# A nanobody against the thiosulfate sulfurtransferase GlpE

The target is the thiosulfate sulfurtransferase GlpE from Clostridia.

Target sequence: MFQIETISAKMLDYYVERSDAVIIDLRDPAAYRRGHVRNAVNIPYRELEEYLEKKQDQKYHFPKDKLLIFYCDRGGASMQAARSLARQGCRTRSVIGGFAAYRGRNLVRG

Starting nanobody, numbered sequentially along the chain: DVQLQASGGGSVQAGGSLRLSCVASQNILDIYALGWYRQVPGSQRERVALIAKYLIIYAGSVEGRFTISRDNAKNSIYLQMNNLKPEDSAVYYCRAFGYRDYWGQGTQVTVSS

Modelled complex:
Amino acid sequence: MFQIETISAKMLDYYVERSDAVIIDLRDPAAYRRGHVRNAVNIPYRELEEYLEKKQDQKYHFPKDKLLIFYCDRGGASMQAARSLARQGCRTRSVIGGFAAYRGRNLVRG
Amino acid sequence: DVQLQASGGGSVQAGGSLRLSCVASQNILDIYALGWYRQVPGSQRERVALIAKYLIIYAGSVEGRFTISRDNAKNSIYLQMNNLKPEDSAVYYCRAFGYRDYWGQGTQVTVSS
């Protein structure tokens, strides 16, 4: 059984400027615009789920050699996303407690 | 501060191609997410394509027709736009976001039917 590593929301500040990690915000675009972790890329979970089910579109290209760190609002969807991409051979982490738990210095809007 | 210089816009007939270029004034492509956004008058800018540490994302409306790429040696990203449609007409902006959020000046793309 492949186990998915989790990280605390506090660790997000460490990864924000790392060249070997990509932070992915799975919330809807309105939530992302109201506030997100700096450098996080928005991929709404519903759109990611559709991509994974169809596997026919070319909407996403996920690197295999970078750490993919997923967060959602409270942590549930990010575990599923991390699991799904790990099955594709990606290196993944899920953020415990999601964006709701984030109190770091890298909160931005837009 | 980082400056972004976008170029390559122009007018083409539907079905045509254009290639946009965006040059960053500093070496930021390994740290910043970079991408192309477009805006028609009266609307908000929409994300067209994004590249972040080899993660690539396209808007559904351009998938399969547009290709984003990067050249780290030239501090540049590109947008190859094929099979252009009138609805692709817009001002296209290059963006880099990370430590700060930078926007280039727009370049106009006009696709006539």

All structures and effects described here come from computation, and none has been confirmed by experiment.

## CDR2 along the target's Tyr60 to Lys66 stretch

The first trial changes the binder's tyrosine 54 to threonine, and versus the starting design the variant is predicted to bind more strongly. Tyr54 lies against the target's Pro63 and Lys66, whereas threonine keeps only Pro63, and the neighbouring binder residue Leu55 now reaches that proline too. A smaller side chain may let CDR2 settle more comfortably here. The Thr54 design becomes the current lead.

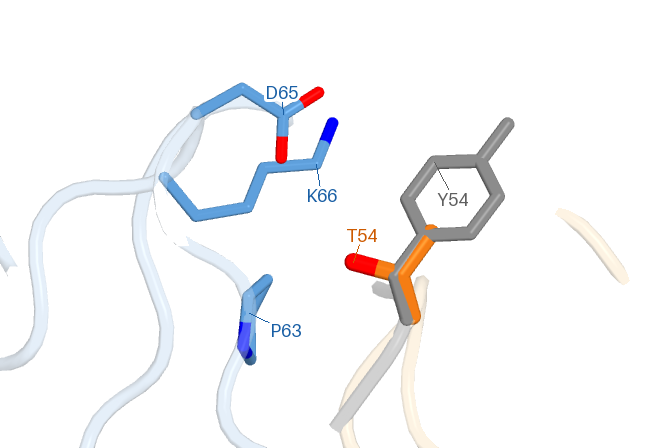
Tyrosine 54 to threonine beside the target's Pro63, Asp65 and Lys66, with the old side chain in gray, the new one in orange and target residues in blue. The close-ups each come from a single predicted structure, whose polar contacts are dashed; a bond that most other predictions lack is treated as absent in the text.

Next, the binder's aspartate 30 to asparagine is paired with isoleucine 57 to leucine. The predicted affinity trails that of the current lead by a wide margin. Asp30, in CDR1, has no lasting contact with the target, while Ile57 rests on the target's Ile43 and Tyr60. The variant cannot be placed reliably, so there are no new contacts to interpret, and it is dropped.

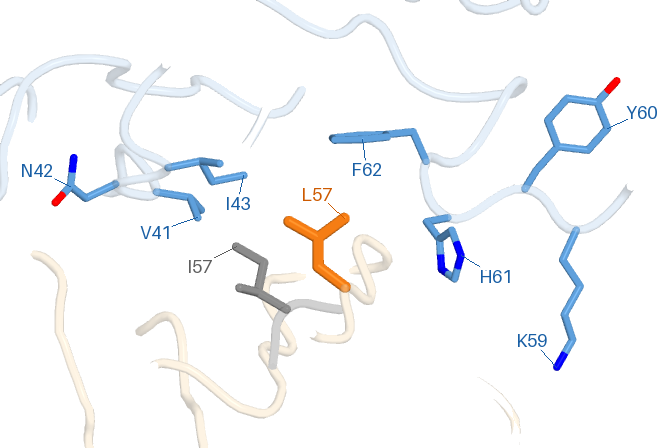
Isoleucine 57 to leucine, with the target's Val41, Ile43, Tyr60 and Phe62 among the residues shown.

Isoleucine 57 to leucine is then made alone in the current lead, giving what is expected to be a much weaker binder. Leucine meets the same target residues, Ile43 and Tyr60, so the contacts do not explain the loss. Isoleucine branches closer to the backbone and favors an extended chain, which may matter in this setting. Ile57 stays.

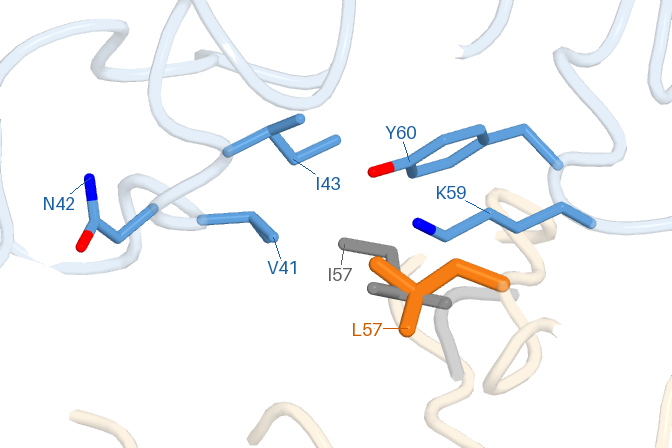
Isoleucine 57 to leucine near the target's Val41, Ile43 and Tyr60.

## The flanking loops and the CDR2 core

With the binder's alanine 33 to proline and arginine 100 to glycine, computed affinity turns out higher. Neither original residue engages the target consistently. Pro33 now sits against the target's Asn39 and Val41, Gly100 grazes its Arg38, and the binder's Gly98 gains a backbone hydrogen bond to that arginine. Proline offers a compact nonpolar surface, and removing Arg100 may ease repulsion near Arg38, but the credit cannot be divided. Both substitutions enter the current lead.

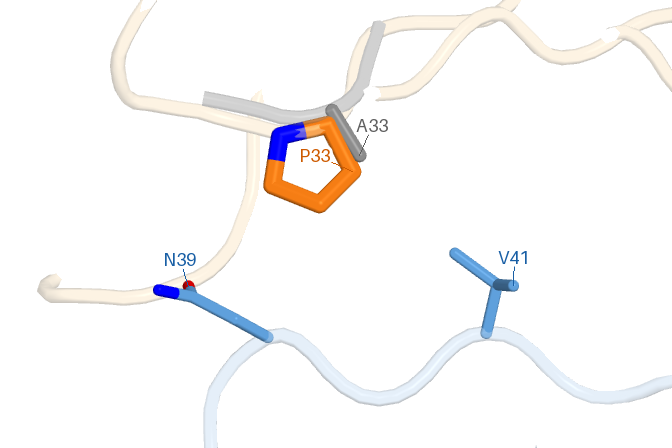
Alanine 33 to proline next to the target's Asn39 and Val41.

Changing the binder's lysine 53 to tryptophan and glycine 98 to tryptophan seems to hurt predicted binding badly. Lys53, in CDR2, lies along the target's Ser19 and Val22 and hydrogen-bonds to the backbone of Ala21. Trp53 keeps that packing and adds Lys66, but loses the hydrogen bond. In CDR3, Trp98 gives up the bond to Arg38, and elsewhere the binder's Leu55 leaves the target's Ile24. Either bulky ring could be disturbing the fit, and neither is kept.

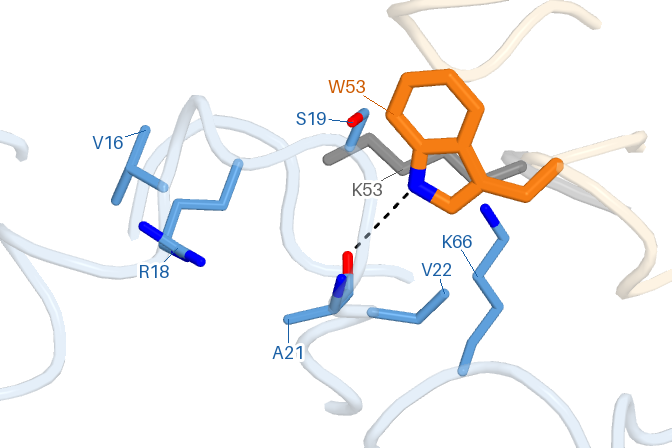
Lysine 53 to tryptophan among the target's Ser19, Ala21, Val22 and Lys66.

The following trial combines the binder's isoleucine 31 to lysine with isoleucine 57 to leucine. Versus the current lead, the model makes this a far weaker binder. Position 31, in CDR1, loses its faint contact with the target's Asn39. Leu57 trades the target's Val41 and Ile43 for Phe62 while holding Tyr60, and the whole nanobody shifts. The binder's Leu55 comes off Ile24, Tyr58 stops packing against Lys59, and Gly98 loses its bond to Arg38. The pair is rejected.

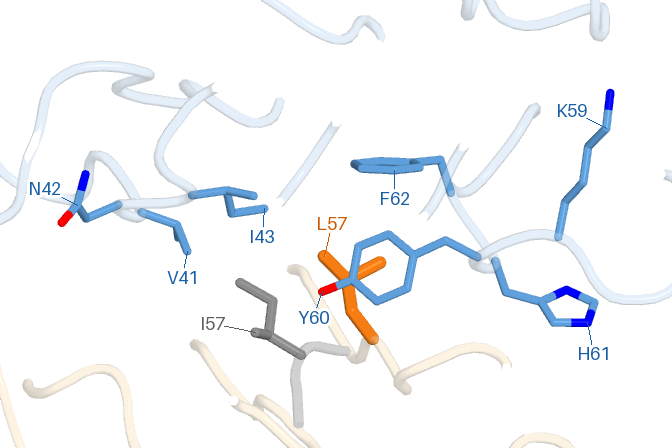
Isoleucine 57 to leucine, shown with the target's Val41, Ile43, Tyr60 and Phe62.

Isoleucine 57 to leucine is now tried by itself in the lead carrying Pro33 and Gly100. Its computed affinity falls far short of the lead's. Leucine retains the target's Ile43 and Tyr60 but misses Val41, as does the binder's Pro33, and the bond from Gly98 to Arg38 disappears. In this background, a small change of shape appears to loosen contacts well beyond its own position. Ile57 is retained.

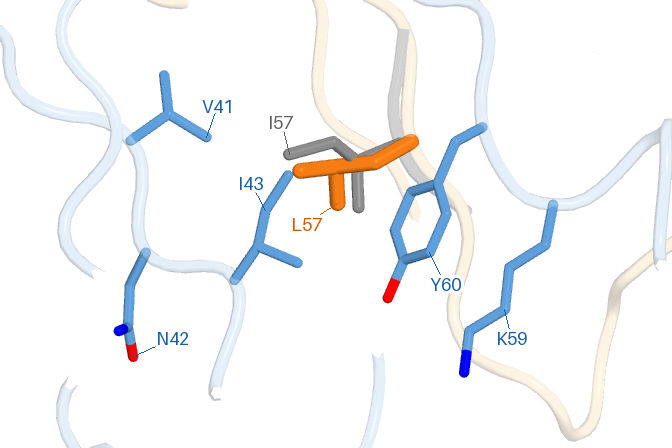
Isoleucine 57 to leucine alongside the target's Val41, Ile43 and Tyr60.

## Around the target's Glu17, Arg38 and Asn39

A variant with the binder's glycine 98 to arginine and tyrosine 99 to lysine is built from the current lead, and it is modelled as the weaker binder. Tyr99 hydrogen-bonds to the target's Glu17 and lies against Arg38. Lys99 only brushes Arg38 and Val108, while Arg98 replaces a backbone hydrogen bond with glancing contacts to Arg38 and Asn39. The binder's Ile31 and Tyr32 pick up Glu17, and Tyr32 also meets Asn39, but Leu55 loses the target's Val22. Added positive charge beside an arginine is plausibly unfavorable, and the lead stands.

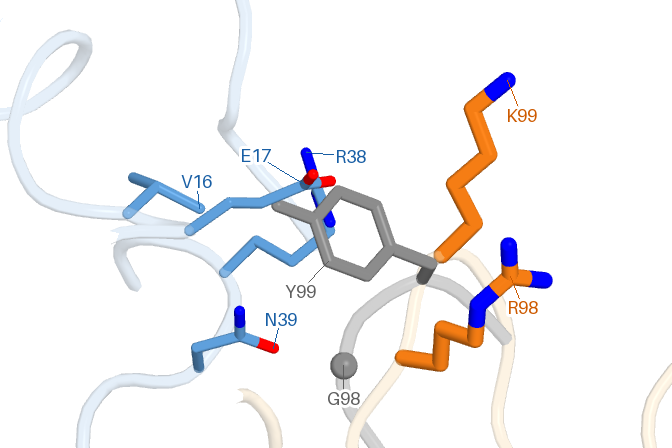
Glycine 98 to arginine and tyrosine 99 to lysine near the target's Glu17, Arg38 and Asn39.

After isoleucine 31 to lysine alone, predicted affinity is essentially unchanged. Both side chains make only passing contact with the target's Asn39. The binder's Tyr58 loses its packing against Lys59, and its Glu63 approaches the target's like-charged Asp57, with no clear net effect. Position 31 looks peripheral, which points to Leu57 as the problem in their earlier pairing. The lead keeps Ile31.

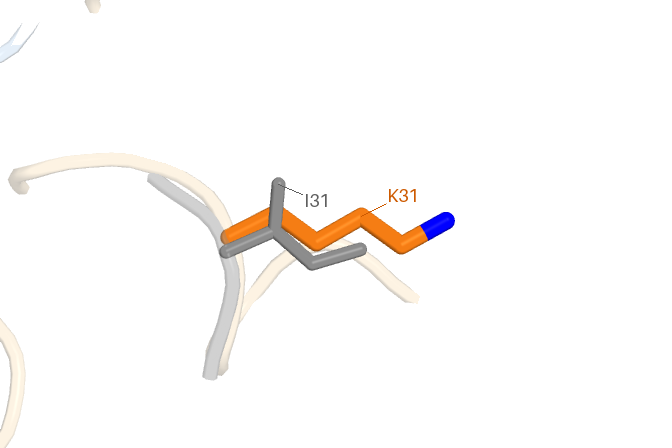
Isoleucine 31 to lysine, with no target residue near enough to be drawn.

The binder's lysine 53 to asparagine, together with glycine 100 to tyrosine, seems to do little to computed binding. Asn53 preserves the packing on the target's Ser19 and Val22 and the hydrogen bond to the Ala21 backbone, and adds bonds to the Ser19 backbone and to Lys66. Tyr100 finds no stable partner, and Gly98 loses its bond to Arg38. A neutral hydrogen-bonding residue may serve at position 53, although a gain and a loss could be cancelling. Neither substitution is adopted.

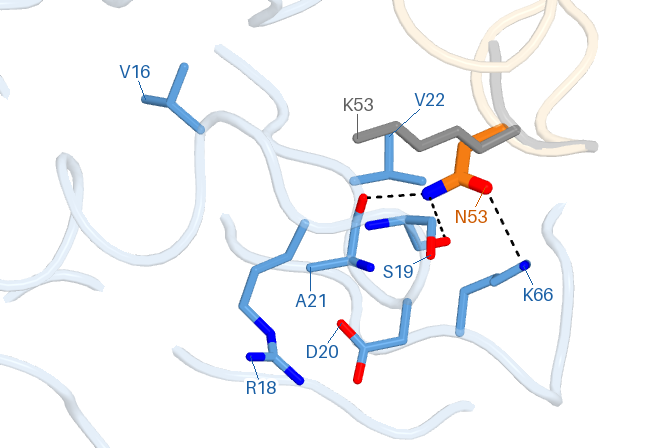
Lysine 53 to asparagine beside the target's Ser19, Ala21, Val22 and Lys66.

Another trial takes the binder's isoleucine 56 to valine and tyrosine 99 to leucine. Against the current lead, this variant is predicted to be much weaker. Val56 maintains the backbone-to-backbone hydrogen bond with the target's His61 and also packs against that residue. Leu99, with no hydroxyl or aromatic ring, loses both Glu17 and Arg38. The binder's Gly98 also lets go of Arg38, although Ile31 gains a backbone hydrogen bond to Asn39. The contacts suggest that losing Tyr99 is the greater cost, but neither change is isolated. Both are discarded.

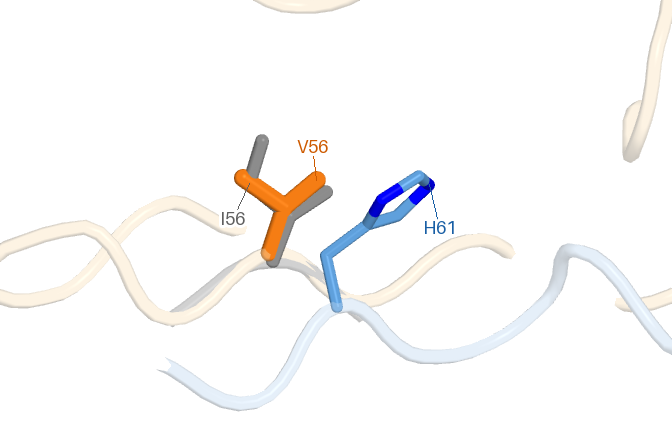
Isoleucine 56 to valine next to the target's His61.

## CDR2 and the hydrophobic patch

The binder's leucine 55 to valine is tested with glycine 98 to leucine, and the expected affinity lies far below that of the current lead. Leu55 nestles among the target's Val22, Ile24, Phe62 and Pro63, while Gly98 bonds to Arg38. No dependable complex emerges for the variant. Valine may be too short for this hydrophobic patch, or position 98 may lack room for a side chain. The lead is unchanged.

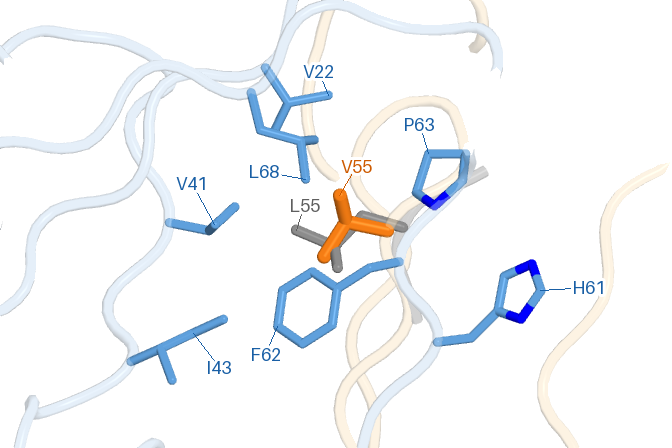
Leucine 55 to valine amid the target's Val22, Val41, Ile43, Phe62 and Pro63.

The binder's threonine 54 to glycine and isoleucine 57 to leucine are then introduced together into the current lead. Toward the target, this is predicted to be the stronger binder. Gly54 merely skims the target's His61 and Pro63, where threonine packs against the proline, and Leu57 holds Ile43 and Tyr60 without Val41. The binder's Leu55 exchanges Pro63 for Ile43, and its Glu63 lies near the target's Asp57.

Leu57 alone is strongly unfavorable in the same background, so the outcome depends on Gly54. Its flexibility may let CDR2 reseat Leu55 and accommodate the new leucine. Gly54 is not tested alone, so Leu57 could be helping or simply tolerated. Both pass into the current lead.

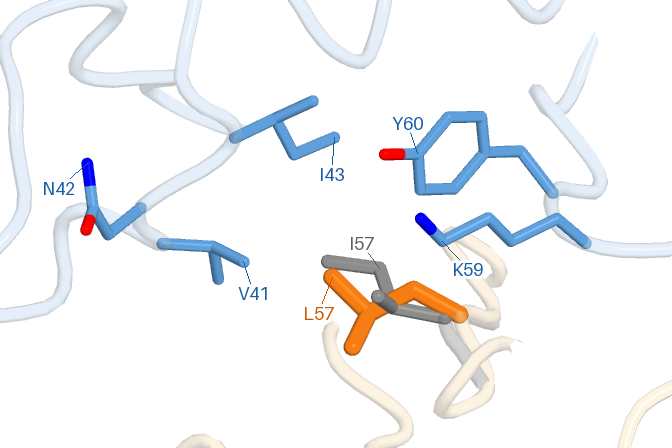
Isoleucine 57 to leucine with the target's Val41, Ile43, Lys59 and Tyr60.

Following the binder's lysine 53 to histidine and glycine 54 to leucine, modelled affinity comes out far lower. In the lead, Lys53 hydrogen-bonds to the backbone of the target's Arg18 and Ala21 and lies along Ser19 and Val22. The variant has no convincing binding position, so any explanation is tentative. Histidine lacks lysine's reach, and leucine restores bulk at position 54 while restricting the backbone. Neither is carried forward.

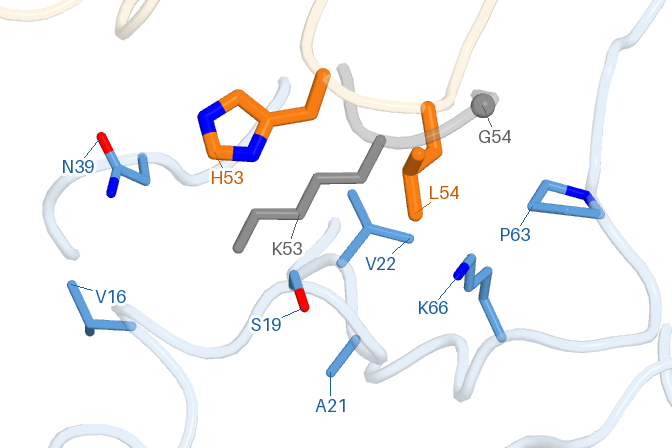
Lysine 53 to histidine and glycine 54 to leucine near the target's Ser19, Ala21, Val22, Pro63 and Lys66.

The binder's tyrosine 58 to phenylalanine seems to make no real difference to predicted binding. The backbone-to-backbone hydrogen bond with the target's Lys59 survives, although packing against that lysine is lost. This suggests that the main chain matters more here than the hydroxyl. Tyr58 stays.

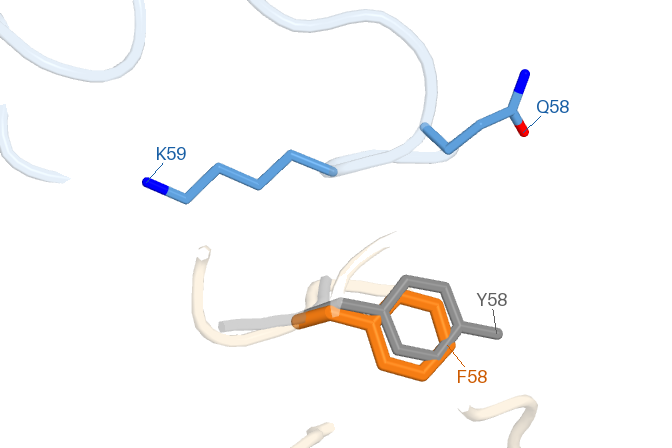
Tyrosine 58 to phenylalanine beside the target's Gln58 and Lys59.

The binder's isoleucine 31 to threonine is combined with glycine 54 to tryptophan. Versus the current lead, the variant is expected to bind far more weakly. Thr31 makes a backbone hydrogen bond to the target's Asn39, and Trp54 lies against Pro63 and Lys66, much as the original tyrosine does. Yet the binder's Pro33 loses Val41 and Leu55 loses Ile43. The large ring probably gains surface contact at the expense of the hydrophobic core, though Thr31 could contribute. The lead stands.

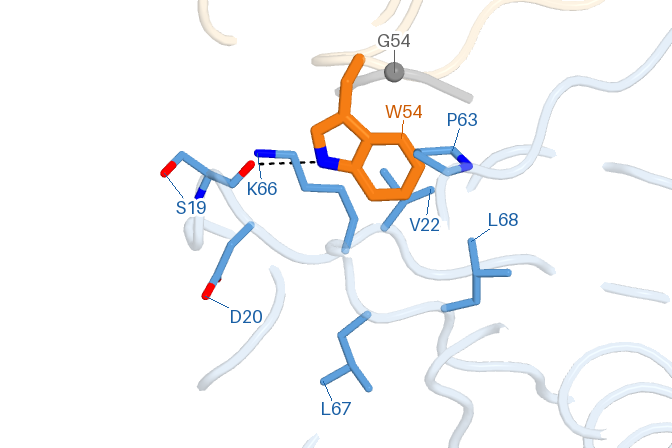
Glycine 54 to tryptophan, with the target's Val22, Pro63 and Lys66 among the residues shown.

## The resulting interface

The best design overall carries alanine 33 to proline, tyrosine 54 to glycine, isoleucine 57 to leucine and arginine 100 to glycine. It is predicted to bind far better than the starting nanobody, with a confidently modelled interface.

Its sequence: DVQLQASGGGSVQAGGSLRLSCVASQNILDIYPLGWYRQVPGSQRERVALIAKGLILYAGSVEGRFTISRDNAKNSIYLQMNNLKPEDSAVYYCRAFGYGDYWGQGTQVTVSS

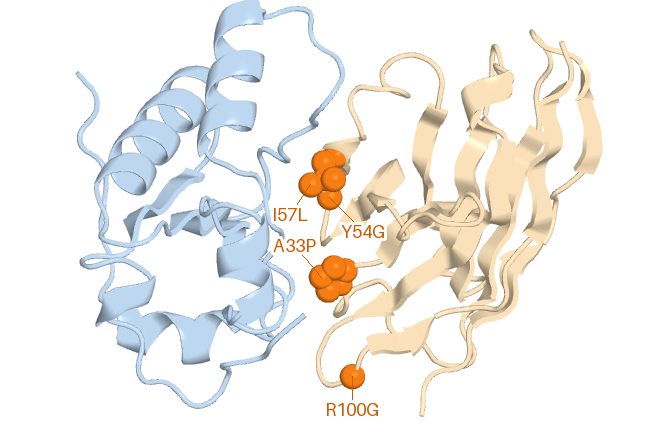
The whole final complex, with the target in pale blue, the binder in pale orange and side chains that differ from the start as orange spheres.

The predictions favor a binder that lays CDR2 across the target's hydrophobic patch. The binder's Leu55 covers Val22, Ile24, Val41, Ile43 and Phe62, while Pro33 and Leu50 close in on Val41. Position 57 needs a branched nonpolar side chain against the target's Ile43 and Tyr60, with leucine favored only in the company of Gly54. Position 54 does best when small.

Polar contacts frame this core. The backbones of binder residues 56 and 58 pair with the target's His61 and Lys59, and the framework's Arg47 bonds to the backbone of Asn42. Position 53 appears to want a side chain that can hydrogen-bond to the target backbone around Ala21, such as lysine or perhaps asparagine. In CDR3, the favored arrangement has Tyr99 spanning the target's Glu17 and Arg38, with glycine at 98.

The predictions argue against bulk at binder position 54 and against Leu57 combined with Thr54. Large side chains at 98, replacement of Tyr99, rings at 53 and a shorter residue at 55 also look risky, though each is seen only alongside another substitution.